# Nanobody substitutions against a bacterial plasmid stabilization protein

The target is a bacterial plasmid stabilization protein: MTQKYEMRSLVLTPKFKRAFRKFVKRNAVLQKRIEDTLQQMEADVFAPNLGTHKLSGKLDGLQSCSCGYDCRIVFSIEQDTESDDEVIVLLDIGTHDEVY

The starting nanobody, numbered sequentially along its chain: EVQLVESGGGLVQPGGSLRLSCAASRFDLFFYVVYWVRQAPGKGLEWVSEISPLTNTTKYPDSVKGRFTISRDNAKNTLYLQMNSLRPEDTAVYYCAASEGSGRRGFSGKFDYRGQGTLVTVSS

Backbone model:
Amino acid sequence: MTQKYEMRSLVLTPKFKRAFRKFVKRNAVLQKRIEDTLQQMEADVFAPNLGTHKLSGKLDGLQSCSCGYDCRIVFSIEQDTESDDEVIVLLDIGTHDEVY
Amino acid sequence: EVQLVESGGGLVQPGGSLRLSCAASRFDLFFYVVYWVRQAPGKGLEWVSEISPLTNTTKYPDSVKGRFTISRDNAKNTLYLQMNSLRPEDTAVYYCAASEGSGRRGFSGKFDYRGQGTLVTVSS
């Protein structure tokens, strides 16, 4: 059953890696929730429960989805330069105030 | 210097099991696409498993699906490959490899890092 559409691989930026470590610290519950959210993004980034939407203003061209209460992931969907596949480029993570 | 070091290879009979390990130094496997690939004598590299950064989403080609399991221990910064129901055609040098950013599977042979390999021989 699964994947009527192709899964999209994740590409992590240096900013995202730093923000992830800072945001998660030693909170295992939060880390698990974010990991589960990322897994859902791999399967279908536009699934309704993710609340994915386009951003505007200084973040125009980017998208955001929810990883739970006051948890946001900022990303873009880009064409992989070495294949026909789309990838999810992870740009930032944090609270609403931290990412917007 | 970044290093990936494989271990656990050896001689095993058909139907047997073997567990490979890959220890990483100077970078955090958690943030990379990490692979096991293998090269049988006279053949090119064949992708045999992949684990996604952060999510632990795993992928396998049909040739090993159901028999091989990739896993990652973040506390030890170590990747594992559990190989069950081994067959003579699984004989190969097994490498762990890592790629930053692209998310491509490693069957093309393009990786940011690759270890030295560990030999697995499946023979009676």

All structures and binding changes here are computed predictions, not laboratory measurements.

## CDR1 and CDR3 side chains

Step 1 makes F30Q and S102P in the binder, and predicted binding is greatly improved. In CDR1, Phe30 lies against the target's Phe20 and Glu35, whereas Gln30 hydrogen-bonds to target Gln31. In CDR3, Ser102 only grazes target Val11, while Pro102 rests against Val11 and Val87, plausibly a good match for its nonpolar ring. Binder Leu54 loses contact with target Phe16. Neither substitution can be credited alone, and both enter the template, the best design so far.

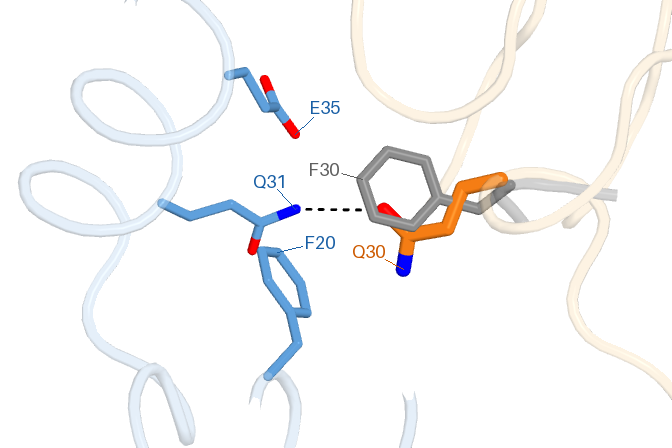
F30Q, with the old side chain in gray, the new one in orange, and target Phe20, Gln31 and Glu35 in blue. The close-ups each come from a single predicted structure, whose polar contacts are dashed; the text goes by what most predictions agree on, which may be fewer bonds.

Step 2 combines Q30R, F31E and P102A, which sharply reduce predicted binding. Arg30 trades the hydrogen bond for a salt bridge with target Glu35. The binder's Phe31 covers target Leu12, Lys17, Phe20 and Arg21; Glu31 keeps Lys17 and pairs with Arg21, but leaves the hydrophobic residues. Ala102 lets go of the target's valines, the pose shifts, and binder Pro53 meets target Leu10. The new salt bridges apparently cannot repay the lost nonpolar contact.

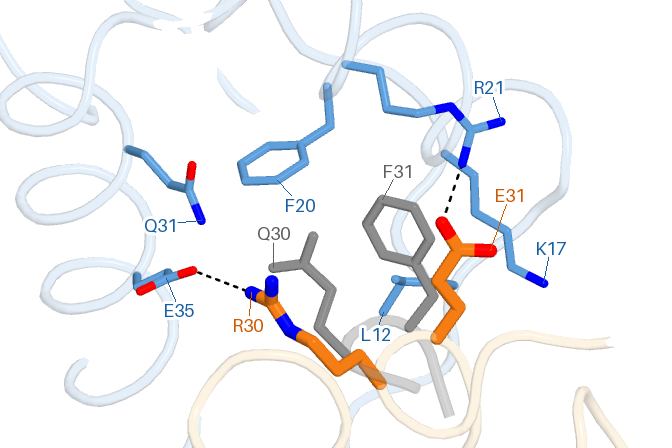
F31E and Q30R beside target Leu12, Lys17, Phe20, Arg21 and Glu35.

## CDR2 and the target's hydrophobic surface

With L54F and E100D in step 3, predicted binding is greatly reduced. Leu54 sits against target Leu12, Phe20 and Leu38, and Phe54 keeps these neighbors while also reaching Glu35. Asp100 preserves the salt bridge that Glu100 makes with target Lys17. The contacts do not explain the loss.

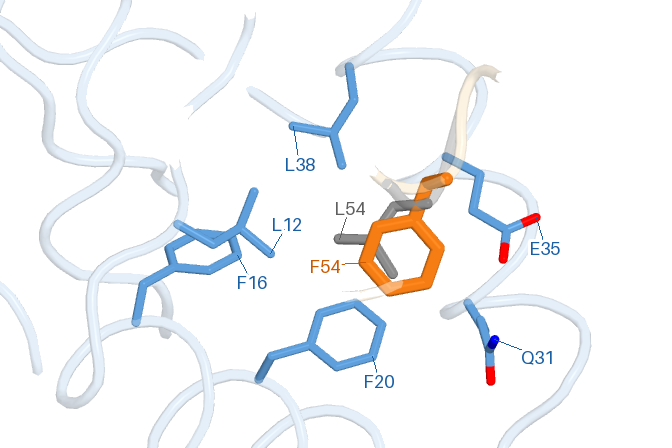
L54F among target Leu12, Phe20, Glu35 and Leu38.

Step 4, L54K with T57N, strongly reduces predicted binding, and the binder can no longer be placed reliably. Lysine would bring a charge onto the hydrophobic surface that Leu54 covers. Asparagine may also disturb the hydrogen bond from binder Thr57 to target Glu42.

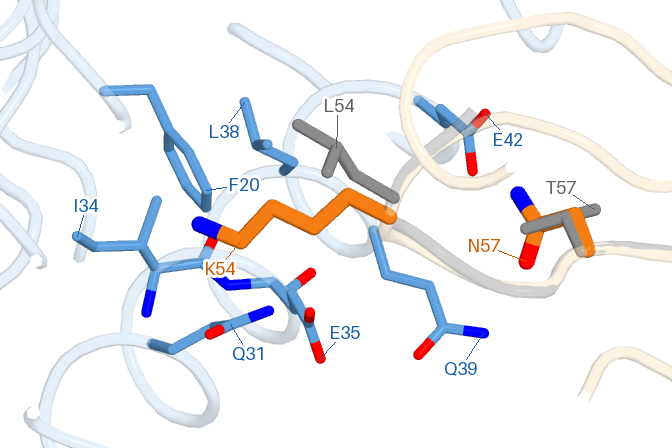
L54K and T57N laid onto the template's pose, near target Phe20, Leu38 and Glu42.

Step 5 pairs L54K with R104K. Predicted binding is greatly reduced, and the docking is uncertain. In the template, binder Arg104 forms salt bridges with target Asp80 and Glu82. Lysine conserves that charge, so suspicion falls on L54K, shared with step 4, although it is not tested alone.

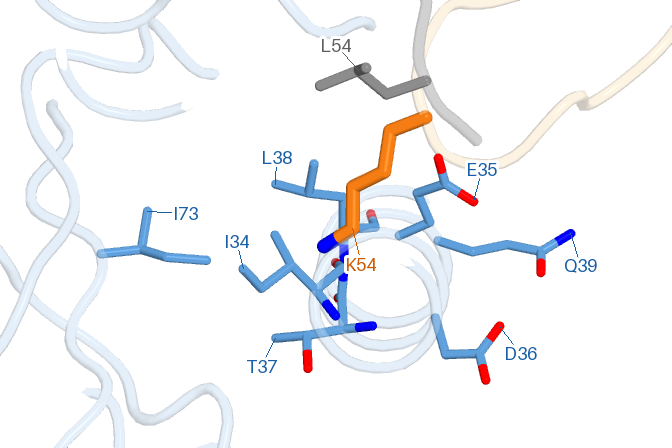
L54K laid onto the template's pose, near target Glu35, Leu38 and Gln39.

## The loops around target Leu12 and Phe20

In step 6, F31Q and P102Y leave predicted binding much reduced. Tyr102 retains proline's contacts with target Val11 and Val87, and binder Pro53 gains target Leu10. The binder's new Gln31, however, holds only target Lys17, giving up Leu12, Phe20 and Arg21. As in step 2, a polar residue here seems a poor replacement for a hydrophobic one.

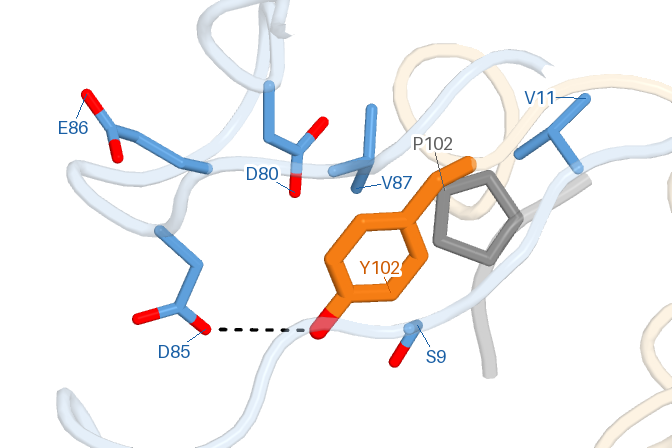
P102Y near target Ser9, Val11 and Val87.

Step 7 introduces Q30N, L54Y and P102L, with a large reduction in predicted binding. No dependable pose emerges, so the new contacts are unknown. The shorter Asn30 might miss target Gln31, Tyr54 might crowd leucine's site, and Leu102 removes proline's constraint on the loop.

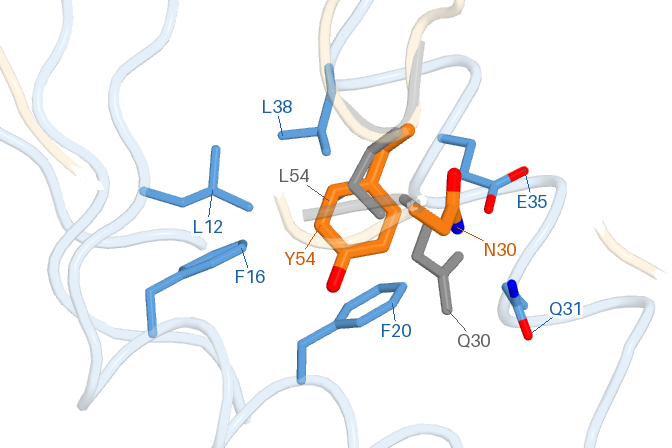
L54Y and Q30N with target Leu12, Phe20, Gln31 and Leu38.

D28Y, S52G and L54W make up step 8. Predicted binding is heavily reduced, and the binder's placement is unresolved. The substitutions remove the side chains that pair Asp28 with target Arg21 and hydrogen-bond Ser52 to target Glu42. Tryptophan also adds considerable bulk at position 54. Any of these could contribute.

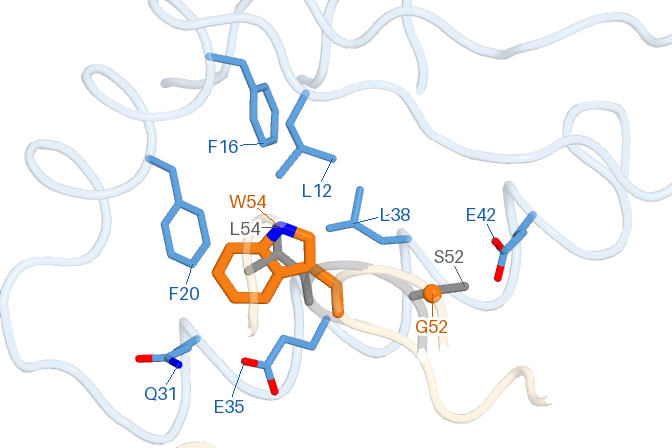
L54W and S52G with target Leu12, Phe20, Leu38 and Glu42.

Step 9 applies Q30E, F31E and P102K, and predicted binding is sharply reduced. Glu30 replaces a hydrogen-bonding amide with a negative charge near target Glu35, which probably repels it. Glu31 pairs with target Arg21 but abandons Leu12 and Phe20, and Lys102 merely brushes target Val11. The pose shifts, with binder Pro53 reaching target Leu10.

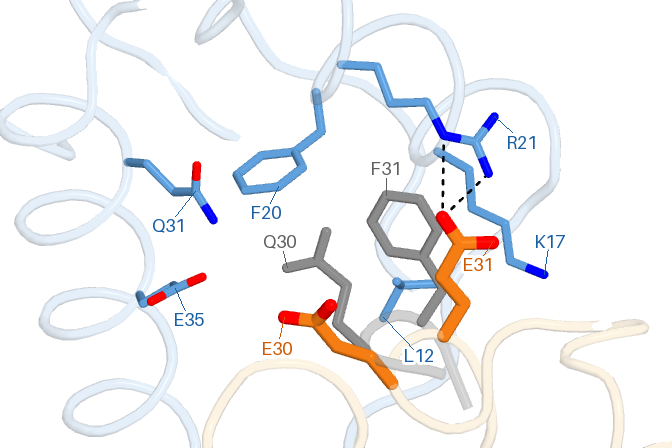
F31E and Q30E beside target Leu12, Phe20, Arg21 and Glu35.

For step 10, with F31Q, P53V and T55F, predicted binding is greatly reduced. The modelled complex is too uncertain to read. In the template, Pro53 leans on target Leu12, while Thr55 lies along target Leu38, Gln39 and Glu42 and hydrogen-bonds to the last. Phe55 has no hydroxyl for that bond, and position 31 again loses its hydrophobic side chain.

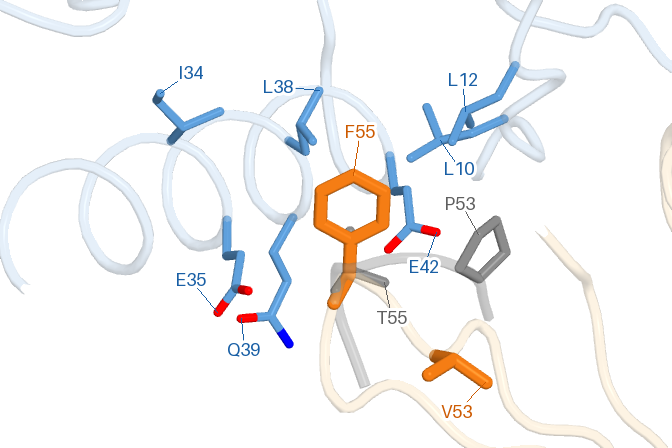
T55F and P53V laid onto the template's pose, near target Leu12, Leu38, Gln39 and Glu42.

## The charged rim and binder position 31

Step 11 makes N56R and G103T, and predicted binding is improved. Asn56 has no stable partner, whereas Arg56 forms a salt bridge with target Asp36 and a backbone hydrogen bond with Gln39, despite lying near the target's positive Lys32. Position 103 makes no lasting contact before or after. Arg56 is thus the likelier cause, though Thr103 could affect loop shape. Both join the template.

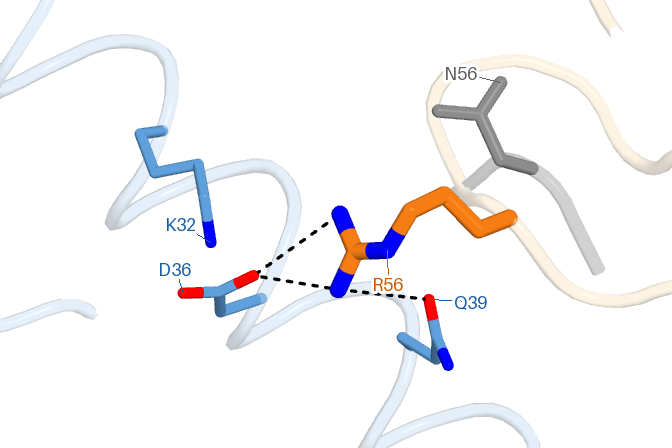
N56R near target Lys32, Asp36 and Gln39.

Step 12, F31L with S108E, leaves predicted binding essentially unchanged. Leu31 touches the same target residues as Phe31 (Leu12, Lys17, Phe20 and Arg21), suggesting that hydrophobic character matters more here than an aromatic ring. Neither Ser108 nor Glu108 engages the target. Binder Thr57 and Lys59 gain hydrogen bonds to target Gln39 and Ser9, respectively, while binder Asp28 loses its salt bridge. The template stays as it is.

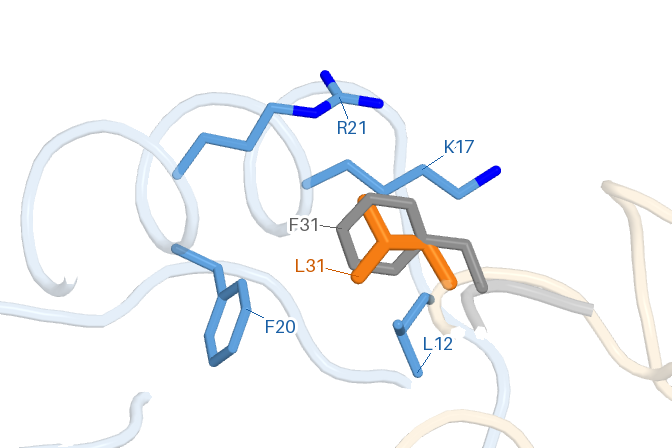
F31L against target Leu12, Lys17, Phe20 and Arg21.

In step 13, D28E, F31L and G101R together improve predicted binding. Glu28 keeps the salt bridge with target Arg21, perhaps helped by its longer reach. Leu31 covers target Leu12, Lys17 and Phe20, though not Arg21. Where Gly101 has no regular contact, Arg101 lies against target Val11 and pairs with Glu78, plausibly using both its aliphatic stem and its charged tip. Binder Lys59 also gains a hydrogen bond to target Ser9. The contributions are not separated, and all three substitutions enter the template.

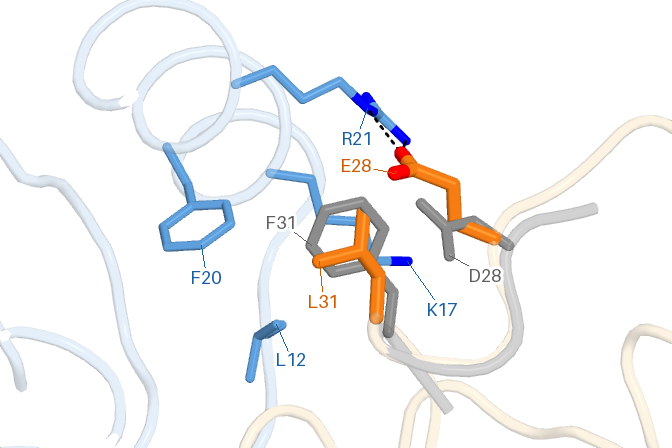
F31L and D28E with target Leu12, Lys17, Phe20 and Arg21.

## Contacts around target Glu42 and Lys17

Step 14 brings in Q30H, S52K and T55L, and predicted binding is greatly reduced. Gln30 is by now only in light contact with the target, as is His30. Lys52 forms a salt bridge with target Glu42 and Leu55 keeps threonine's neighbors, but the hydroxyls of Ser52 and Thr55 that bond to Glu42 are gone. Binder Arg56 and Lys59 also lose their hydrogen bonds, and binder Thr57 no longer nestles against Glu42. This glutamate seems to prefer small hydrogen-bond donors to a long cation.

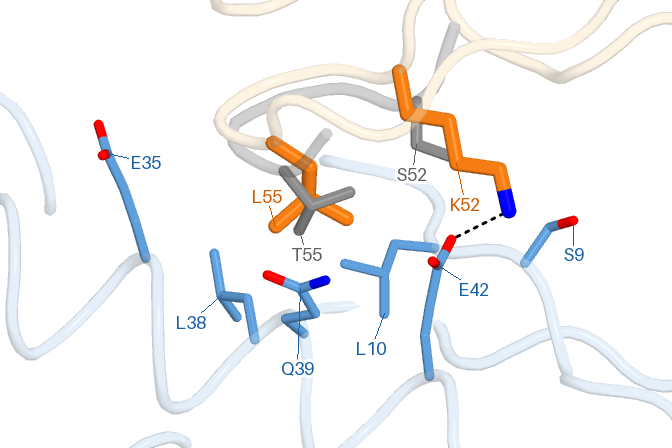
T55L and S52K near target Leu38, Gln39 and Glu42.

With Y32V, R101E and R104I in step 15, predicted binding is reduced. Tyr32 rests on target Lys17, which the smaller Val32 hardly reaches. Glu101 loses arginine's contacts with target Val11 and Glu78, as might be expected from reversing a charge beside an acid. Position 104 is marginal either way, skimming target Glu82 before and Val11 after.

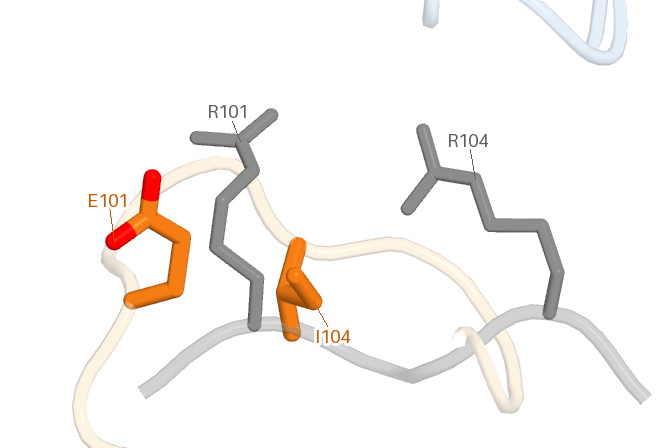
R104I and R101E, with the old binder laid onto the new pose and no target residue close enough to draw.

Step 16 combines Q30T, Y32W and P53L. Predicted binding is strongly reduced, and no trustworthy pose remains. Larger residues could disturb the fit of Tyr32 against target Lys17 or Pro53 against target Leu12, and losing proline may loosen CDR2. The cause stays open.

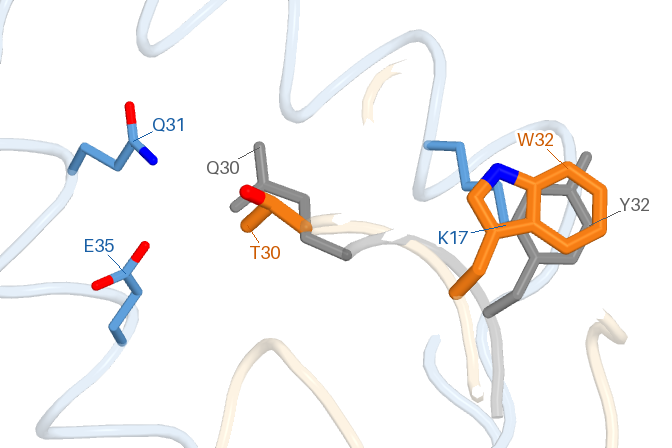
Q30T and Y32W near target Lys17, Gln31 and Glu35.

Step 17 makes S52D and R56L, which greatly reduce predicted binding. Asp52 puts a carboxylate against target Glu42, replacing serine's hydrogen bond with a likely repulsion. Leu56 only grazes target Gln39, and the backbone hydrogen bond disappears. Binder Thr57 gains contact with target Met7, while binder Lys59 loses its bond to target Ser9.

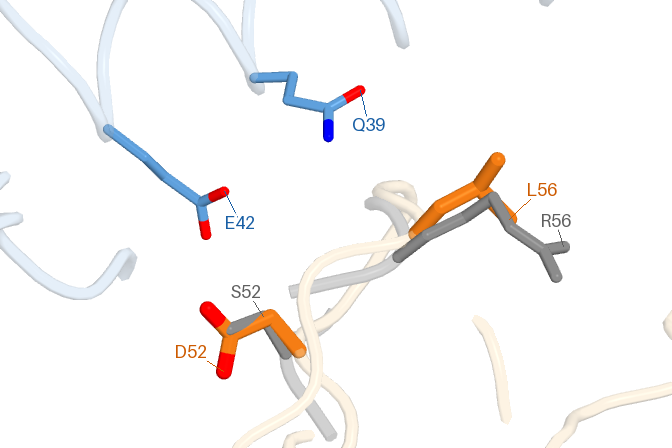
R56L and S52D beside target Gln39 and Glu42.

## The whole interface

The best design is the template from step 13, carrying D28E, F30Q, F31L, N56R, G101R, S102P and G103T. Its predicted binding is greatly improved over the start, and its interface is modelled with confidence.

Its sequence: EVQLVESGGGLVQPGGSLRLSCAASRFELQLYVVYWVRQAPGKGLEWVSEISPLTRTTKYPDSVKGRFTISRDNAKNTLYLQMNSLRPEDTAVYYCAASERPTRRGFSGKFDYRGQGTLVTVSS

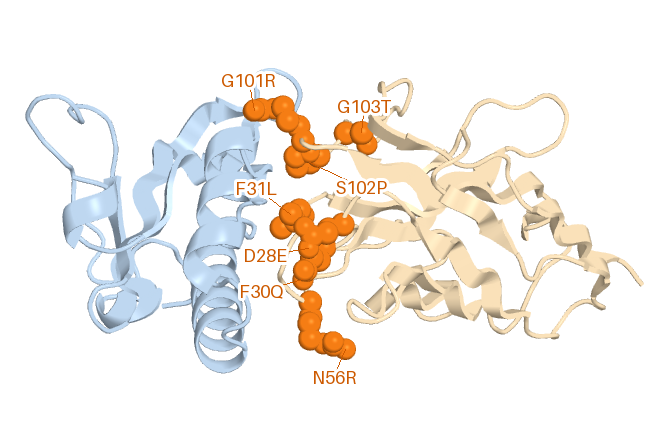
The final complex, with the target in pale blue, the binder in pale orange and side chains that differ from the start as orange spheres.

Because every step changes several residues, preferences at single positions are inferences. The predictions favor hydrophobic cover for target Leu12, Phe20 and Leu38, supplied by leucine or phenylalanine at binder position 31 together with Pro53 and Leu54. Around target Glu42, they favor the small hydroxyl side chains of binder Ser52, Thr55 and Thr57.

At the rim, the favored charges complement the target: binder Glu28 and Glu100 face Arg21 and Lys17, and binder Arg101 faces Glu78. Binder Tyr32 adds contact with target Lys17. The binder's Gln30, Arg56 and Pro102 each arrive with a predicted gain, although their contacts drift. In the final model Arg56 keeps only its backbone bond to target Gln39, and Pro102 lies against target Ser9.

The predictions disfavor designs with polar residues at binder position 31, lysine or aromatics at 54, charges at 52, larger nonpolar residues at 53 or 55, or acids near the target's glutamates. A new salt bridge does not appear to compensate for lost hydrophobic cover or for broken hydrogen bonds around target Glu42.